Editing an antibody Fv against a CARD domain-containing protein from Ignisphaera aggregans

The starting design is an antibody Fv that sits across a helix and a neighbouring loop and strands of its target, a CARD domain-containing protein from Ignisphaera aggregans. Every structure here, and every gain, loss or tie, is a computational estimate rather than a measurement. Numbering is sequential along each chain.

Target: MVKRKRDRLSILFDILKALSEEPQNPTKLAVLVNMPYDRLKKILDELVEKGLLQYEEQGRVRIYSLSKDGCKVYEELRRVRKVLQDYGLLD

Starting design: VH: EVQLVQSGAEVKKPGESLKISCKGSGYLFTYFYIGWVRQMPGKGLEWMGIISPKDLGTRYSPSFQGQVTISADKSISTAYLQWSSLKASDTAMYYCAREMYNRDVFEFWGQGTLVTVSS VL: DIVMTQSPDSLAVSLGERATINCKSSQSVYDSKDGLNDLAWYQQKPGQPPKLLIYWADIQLSGVPDRFSGSGSGTDFTLTISSLQAEDVAVYYCQQSYNDPWTFGQGTKVEIK

This is the structural model for those sequences.
């Protein structure tokens, strides 16, 4: 059975959802979103640059969190996904 | 699973001291504000103040500034609310609550600690 | 302090009918820096702690039934329960977190008619 590749929007949603609940280190986040670390790192860097994520250094480890703008984007995505699910257009 | 477990009910006399606790589990304790909310019998909710996760600093409602002490012990993921000298008017239910990250609302609540102060 | 005033103080609504609760703040809770209203709604059933329903005026918390919705901006806000259920009998509070101290409305008791 071949696993279906997630599109970019689904990947973004999975990352934002995990971070909406709690700040995460990138190792745990990689597990939570089922993604190789090096791919996740590129996406995290982009999201920080765009102002949707922030991080702080805690020793040798970065702890990522949603910015307020990131929280807003996540909630808009969640709302849209809910509407589509109610119409049976998403699982 | 995020949980906030508060210490048990207290029956006290005026003038006695009291320290009640709120133990958090299932989350990164230092990343979330813990707030205290009073509810007097048959009354509404009152924000007493919060303790900041970053520096353990506190912000108090002016109505409670100097009347109570909010503190925390990070090593055991526990926040505290403390009176040096209780008054009968302190009779109330006291809730601790954890913020929803970066949204300044209370998402998770303890079960409450009933404090009764009477002679 | 920002005073939060709810209306009505109590409300009796038939099962399946719409319940509407209003909340007015003594000053705006709209933060122009982020475009958000720092207004939340909580439900409290007898003998239980409050439960968060709505934050930022109109964002429903995950797991809250769809019948709960929030609206409004600035100083005037509304919680709507589109089809009242028996388990919705509770006291509802609005709360602002725009300025310290954070303040709650006095509460609105919702009952079955």
């Amino acid at each position: 059975m071949v696993k279906r590749k997630r599109d970019r929007l689904s990947i973004l949603f999975d990352i934002l959802k995990a971070l909406s609940e709690e700040p995460q280190n990138p190792t745990k986040l990689a597990v939570l979103v089922n993604m190789p670390y090096d791919r996740l790192k590129k996406i995290l860097d982009e999201l920080v640059e765009k102002g949707l994520l922030q991080y702080e250094e805690q020793g040798r480890v970065r702890i990522y969190s949603l910015s307020k703008d990131g929280c807003k984007v996540y909630e808009e995505l969640r709302r849209v996904r809910k509407v589509l699910q109610d119409y049976g257009l998403l699982d | 699973e995020v949980q906030l477990v508060q210490s048990g009910a207290e029956v006290k006399k005026p003038g006695e001291s009291l320290k009640i606790s709120c133990k958090g589990s299932g989350y990164l304790f230092t990343y979330f504000y813990i707030g205290w909310v009073r509810q007097m019998p048959g009354k509404g909710l009152e924000w007493m103040g919060i303790i900041s996760p970053k520096d353990l600093g506190t912000r108090y409602s002016p109505s409670f500034q100097g009347q109570v002490t909010i503190s925390a012990d990070k090593s055991i993921s526990t926040a505290y609310l403390q009176w040096s000298s209780l008054k009968a008017s302190d009779t109330a239910m006291y809730y601790c609550a954890r913020e929803m990250y970066n949204r300044d609302v209370f998402e998770f609540w303890g079960q409450g600690t009933l404090v009764t102060v009477s002679s | 302090d920002i005073v939060m005033t709810q209306s009505p103080d109590s409300l009796a609504v038939s099962l399946g009918e719409r319940a509407t609760i209003n909340c007015k703040s003594s000053q705006s809770v709209y933060d122009s820096k982020d475009g958000l209203n720092d207004l939340a709604w909580y439900q409290q059933k007898p003998g239980q702690p409050p439960k968060l329903l709505i934050y930022w005026a109109d964002i429903q918390l995950s797991g809250v039934p769809d019948r709960f919705s929030g609206s409004g901006s600035g100083t005037d806000f509304t919680l709507t329960i589109s089809s009242l259920q028996a388990e919705d009998v509770a006291v509802y509070y609005c709360q602002q977190s725009y300025n310290d101290p954070w303040t709650f409305g006095q509460g609105t008791k919702v009952e079955i008619k």

Heavy-chain Leu28, Tyr31 and Phe32 gather around the target's Glu22–Pro23 loop, while heavy-chain Tyr101, Asn102 and Arg103 reach from there to target Glu75. The light chain follows the target helix from Lys68 to Lys82, offering aspartates to its basic residues. This design is the first baseline.

The first mutant, heavy-chain Tyr101Met with Arg103Ser, scores below the baseline. Tyr101 rests on target Pro23 and hydrogen-bonds to Ser65; Arg103 lies against target Cys71 and forms a salt bridge with Glu75. Methionine lacks the hydroxyl and serine the charge, but the mutant cannot be placed reliably, so the cause is uncertain.

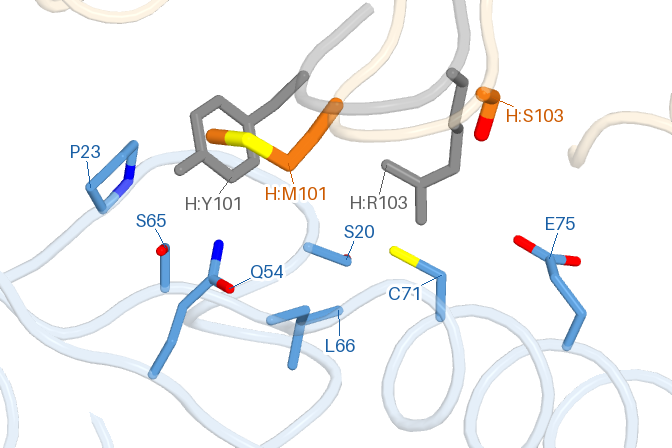
Heavy-chain Tyr101Met and Arg103Ser near target Pro23, Ser65, Cys71 and Glu75, with old side chains gray, new ones orange and target residues blue. In every panel, a dashed line is a polar contact in that particular model; the text counts only contacts that most of the models share.

Heavy-chain Arg98Lys with light-chain Trp56Tyr is expected to be a weaker binder. Arg98 only grazes target Glu21, whereas Trp56 spreads over Lys68, Cys71 and Lys72. A smaller ring may cover that patch less well, though no dependable model shows it.

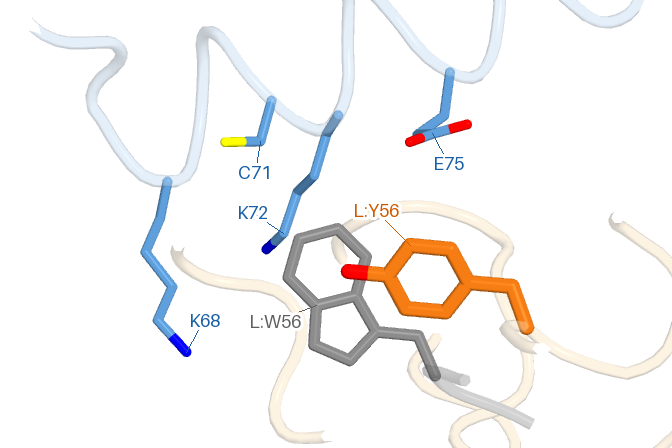
Light-chain Trp56Tyr beside target Lys68, Cys71 and Lys72.

Pairing heavy-chain Tyr101Asp with light-chain Asp34Ser gives a score below the baseline. The binding arrangement is unresolved, but serine cannot keep Asp34's salt bridge to target Lys68, and aspartate offers no ring to Pro23. Either could matter.

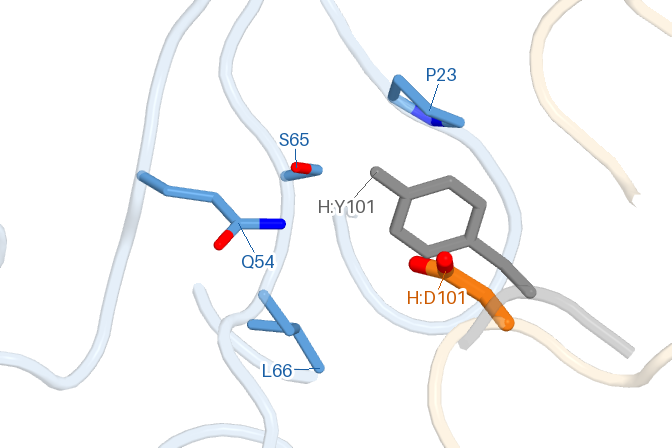
Heavy-chain Tyr101Asp near target Pro23 and Ser65.

Heavy-chain Asn102Leu, on its own, scores above the baseline. Asparagine hydrogen-bonds to the backbone of target Leu66; leucine instead nestles against Ser67 and Cys71. Burying nonpolar surface here seems worth more than that bond, even though light-chain Leu36 loses contact with target Lys68. This mutant becomes the baseline.

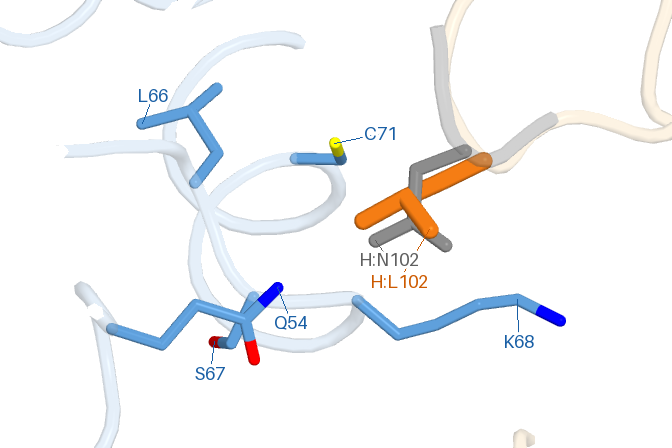
Heavy-chain Asn102Leu among target Leu66, Ser67 and Cys71.

With light-chain Asp34Ser and Tyr55Arg, the score falls far below the baseline. Asp34 pairs with target Lys68, and Tyr55 both touches and hydrogen-bonds to Glu75. Arginine might seem a good partner for glutamate, but the edits together add positive charge facing a helix rich in lysine and arginine. Without a trustworthy structure, repulsion is only a possibility.

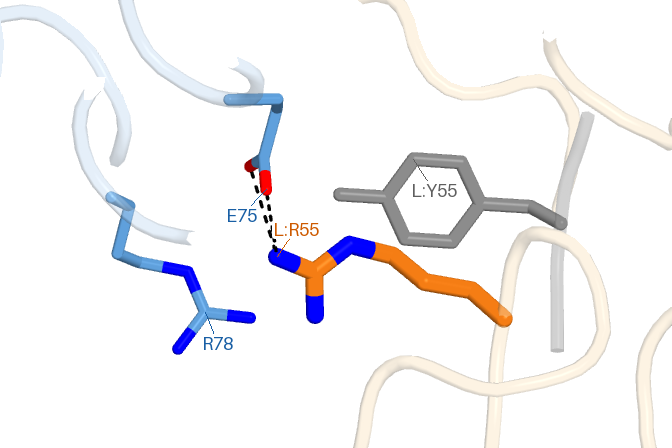
Light-chain Tyr55Arg near target Glu75 and Arg78.

Heavy-chain Leu102Tyr plus light-chain Ile59Trp is expected to bind more weakly. Leu102 fits against target Ser67 and Cys71, and Ile59 against Glu75. The larger aromatic side chains may crowd these sites, although their placement is unclear.

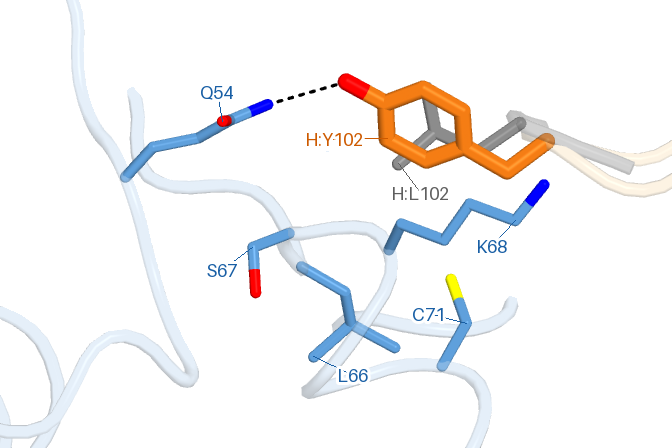
Heavy-chain Leu102Tyr beside target Ser67 and Cys71.

The mutant carrying heavy-chain Thr30Lys and Tyr101Pro is expected to be a stronger binder. Thr30 has no lasting contact, while lysine reaches target Gln58 with a hydrogen bond. Proline gives up tyrosine's contacts with target Pro23 and Ser65, yet neighbouring Leu102 now also meets Lys68. Proline restricts the backbone and may hold the loop in a useful shape. Both edits join the baseline.

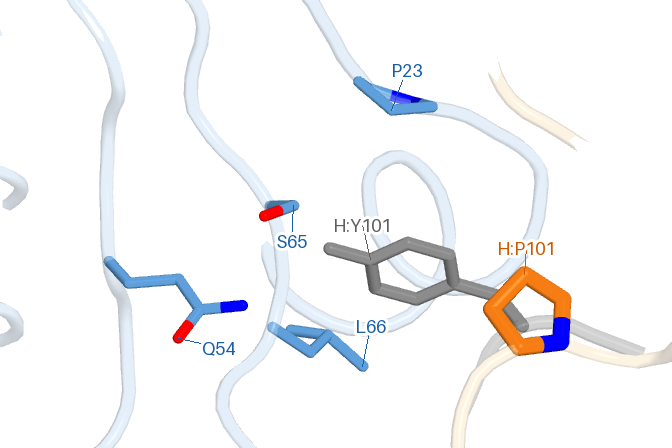
Heavy-chain Tyr101Pro near target Pro23 and Ser65.

Heavy-chain Tyr31Phe with Arg103Ser scores far below the baseline. Tyr31 leans on target Pro23 and Ile63 and hydrogen-bonds to Gln58. Phenylalanine keeps the ring without the hydroxyl, and serine again removes the charge facing target Glu75. No reliable complex emerges to distinguish these effects.

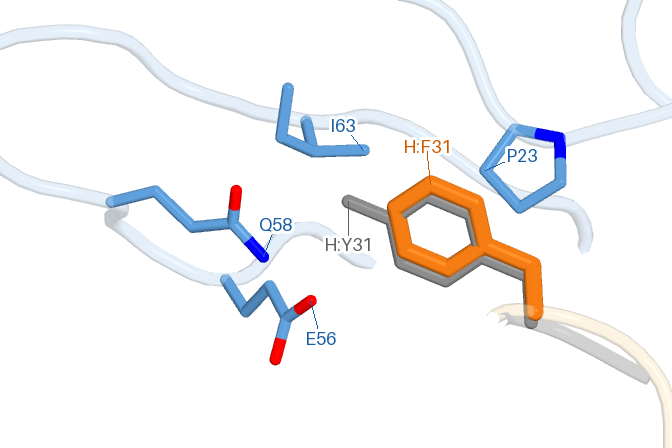
Heavy-chain Tyr31Phe, overlaid on the baseline's pose, near target Pro23, Gln58 and Ile63.

Combining heavy-chain Leu28Thr with light-chain Asp31Ser lifts the score above the baseline. Threonine keeps the backbone hydrogen bond to target Glu22 and replaces leucine's packing with another hydrogen bond, as suits a hydroxyl beside a carboxylate. Heavy-chain Tyr31 also settles against Glu22. Light-chain position 31 has no persistent contact either way, so threonine is the more visible explanation, though not an isolated one. Both edits are carried forward.

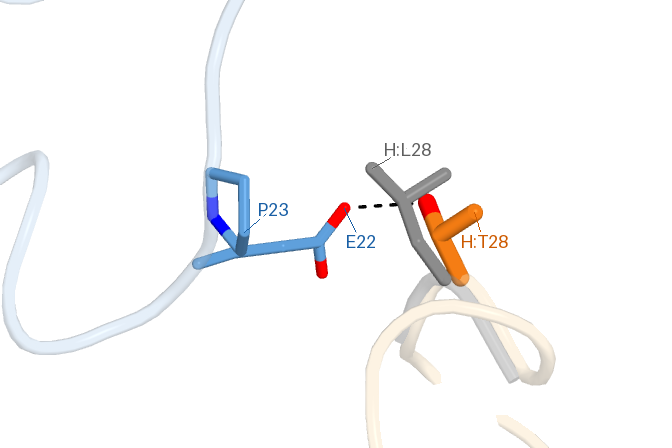
Heavy-chain Leu28Thr beside target Glu22 and Pro23.

A much weaker binder is expected from heavy-chain Arg103Ser with light-chain Leu61Ala. The mutant's position on the target is uncertain, but Leu61 only brushes target Arg78 to begin with. Arg103Ser has now accompanied three different edits and lost each time, which suggests that arginine's contacts with target Cys71 and Glu75 matter.

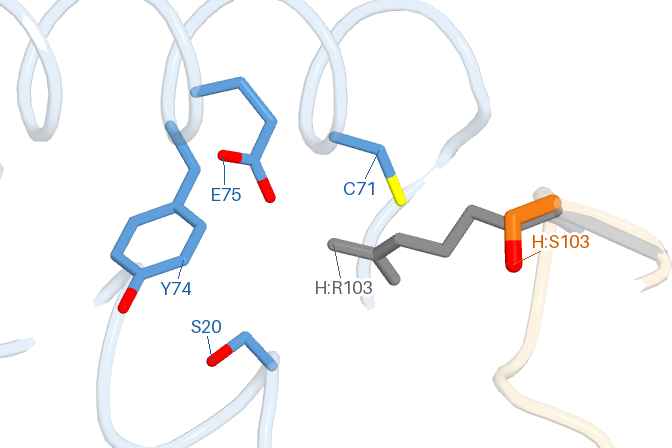
Heavy-chain Arg103Ser, overlaid on the baseline's pose, near target Cys71 and Glu75.

Heavy-chain Thr28Leu with light-chain Leu36Gly scores far below the baseline. Restoring leucine trades the extra hydrogen bond to target Glu22 for packing, and heavy-chain Tyr31 loses touch with that glutamate. Glycine, having no side chain, gives up Leu36's contact with target Lys72. Both ends of the interface change, so both may contribute.

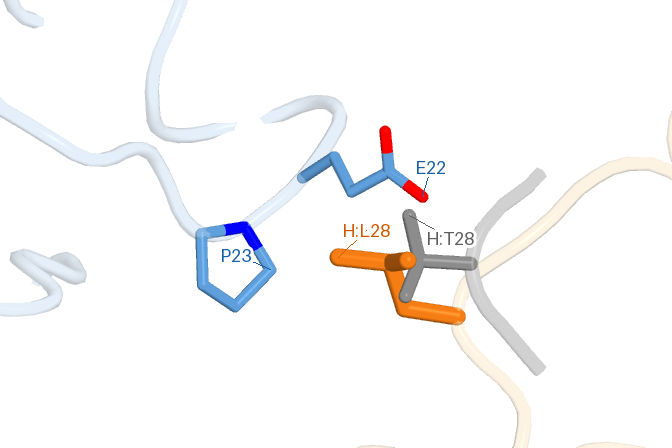
Heavy-chain Thr28Leu next to target Glu22 and Pro23.

Heavy-chain Lys30Thr with light-chain Ser62Glu scores about level with the baseline, which is retained. By now Lys30 scarcely reaches target Gln58, and threonine makes no regular contact. Glutamate exchanges serine's glancing contact with target Arg78 for a salt bridge to Lys17. The edits may offset each other, or neither may matter much.

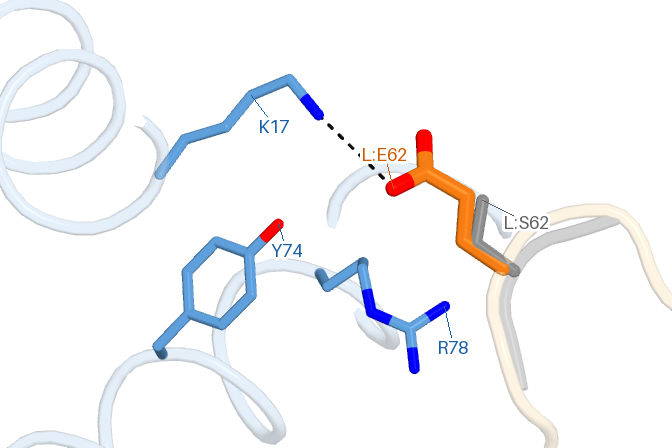
Light-chain Ser62Glu near target Lys17 and Arg78.

Light-chain Gln60Glu leaves the score essentially unchanged and is not adopted. Both residues make the same backbone hydrogen bond to target Arg78. The new charge finds no salt bridge, which may be why it adds nothing.

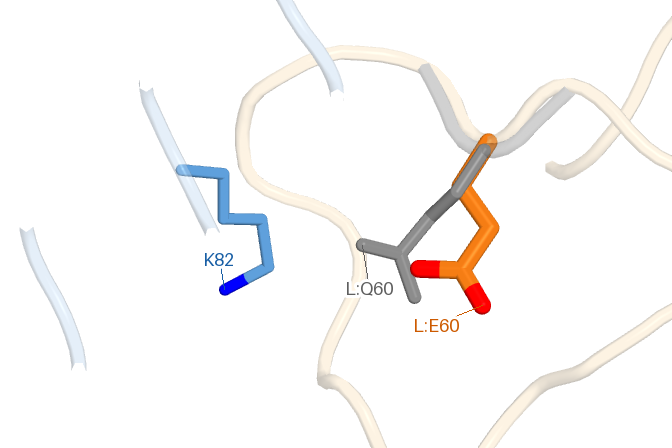
Light-chain Gln60Glu near target Lys82.

The mutant with heavy-chain Arg98Tyr and light-chain Trp56Gln is expected to be a far weaker binder, and its pose is unresolved. Glutamine has no broad ring to lay over target Lys68, Cys71 and Lys72. Tryptophan has now been replaced twice at a cost, but always alongside Arg98, which could support its own loop despite hardly meeting target Glu21.

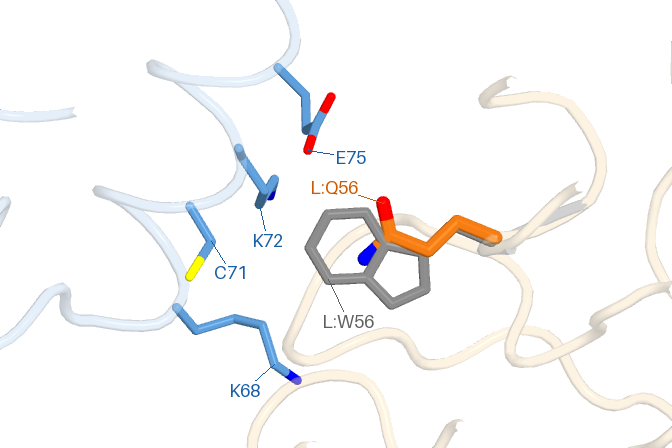
Light-chain Trp56Gln, overlaid on the baseline's pose, beside target Lys68, Cys71 and Lys72.

For heavy-chain Tyr31Gly with Arg98Ile, the score lands far below the baseline. Glycine removes the ring that covers target Glu22, Pro23 and Ile63, and isoleucine removes a charge at the base of the third heavy-chain loop. Lost packing is plausible, but the model is too uncertain to confirm it.

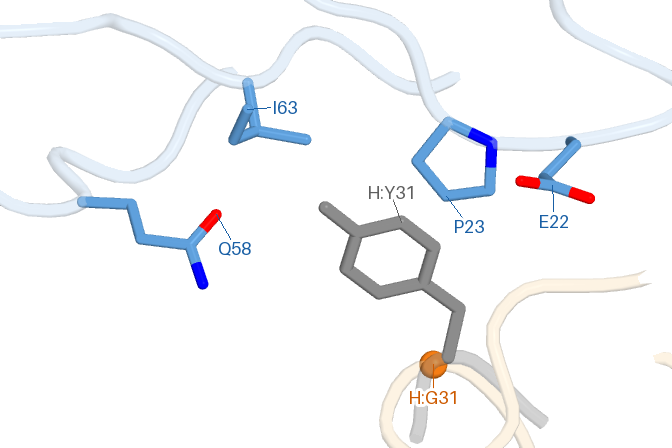
Heavy-chain Tyr31Gly, overlaid on the baseline's pose, near target Glu22, Pro23 and Ile63.

Heavy-chain Phe32Met with light-chain Leu36Ile scores far below the baseline. Methionine still rests on target Glu22 as phenylalanine does, but heavy-chain Tyr31 loses its contact there. Isoleucine, branched closer to the backbone than leucine, only skims target Lys72. These modest changes do not fully explain so large a drop, though they suggest that shape matters as well as hydrophobicity.

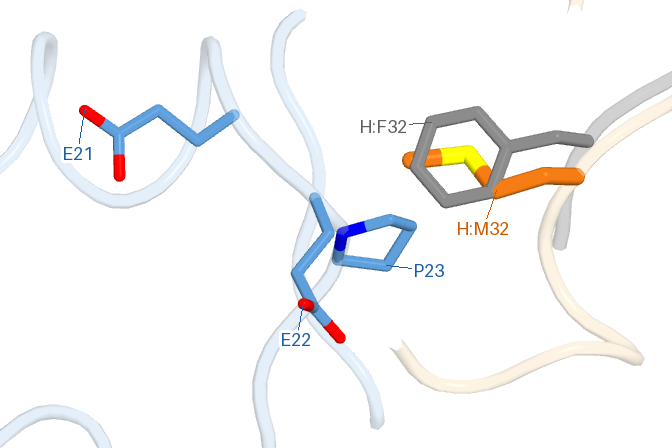
Heavy-chain Phe32Met beside target Glu21, Glu22 and Pro23.

The best design therefore carries heavy-chain Leu28Thr, Thr30Lys, Tyr101Pro and Asn102Leu, with light-chain Asp31Ser. It scores far above the starting design, and its interface is predicted with confidence.

Final design: VH: EVQLVQSGAEVKKPGESLKISCKGSGYTFKYFYIGWVRQMPGKGLEWMGIISPKDLGTRYSPSFQGQVTISADKSISTAYLQWSSLKASDTAMYYCAREMPLRDVFEFWGQGTLVTVSS VL: DIVMTQSPDSLAVSLGERATINCKSSQSVYSSKDGLNDLAWYQQKPGQPPKLLIYWADIQLSGVPDRFSGSGSGTDFTLTISSLQAEDVAVYYCQQSYNDPWTFGQGTKVEIK

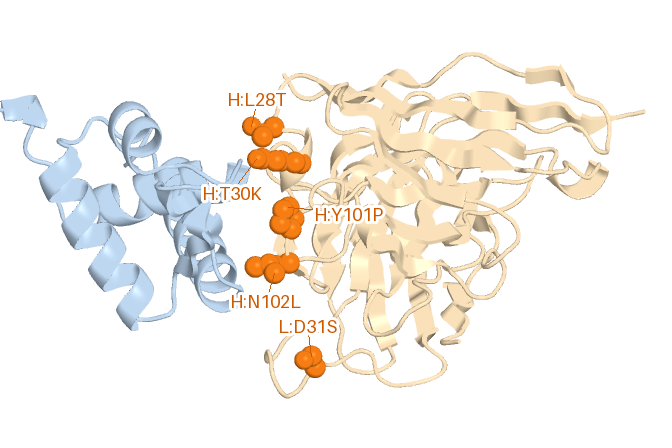
The final complex, with the target pale blue, the binder pale orange and side chains that differ from the start as orange spheres.

Along the target helix, the predictions favor close packing surrounded by complementary charges. The clearest evidence is for leucine at heavy-chain 102, against target Ser67, Lys68 and Cys71. Paired edits also point to a broad ring at light-chain Trp56, leucine at light-chain 36 against target Lys72, and a long positive side chain at heavy-chain Arg103 for target Glu75, which light-chain Tyr55 also hydrogen-bonds. Light-chain Asp34, Asp58 and Asp66 supply negative partners for target Lys68, Arg79 and Lys82, although the latter two aspartates are untested.

Around the target's Glu22–Pro23 loop, the predictions favor a small hydrogen-bonding residue at heavy-chain 28 and aromatic rings at 31 and 32. Heavy-chain 101 can be proline and need not touch the target. They disfavor combinations that shrink the packing residues, remove the charges facing target Lys68 or Glu75, or put large rings at heavy-chain 102 and light-chain 59. Extra negative charge at light-chain 60 or 62 brings no evident predicted gain.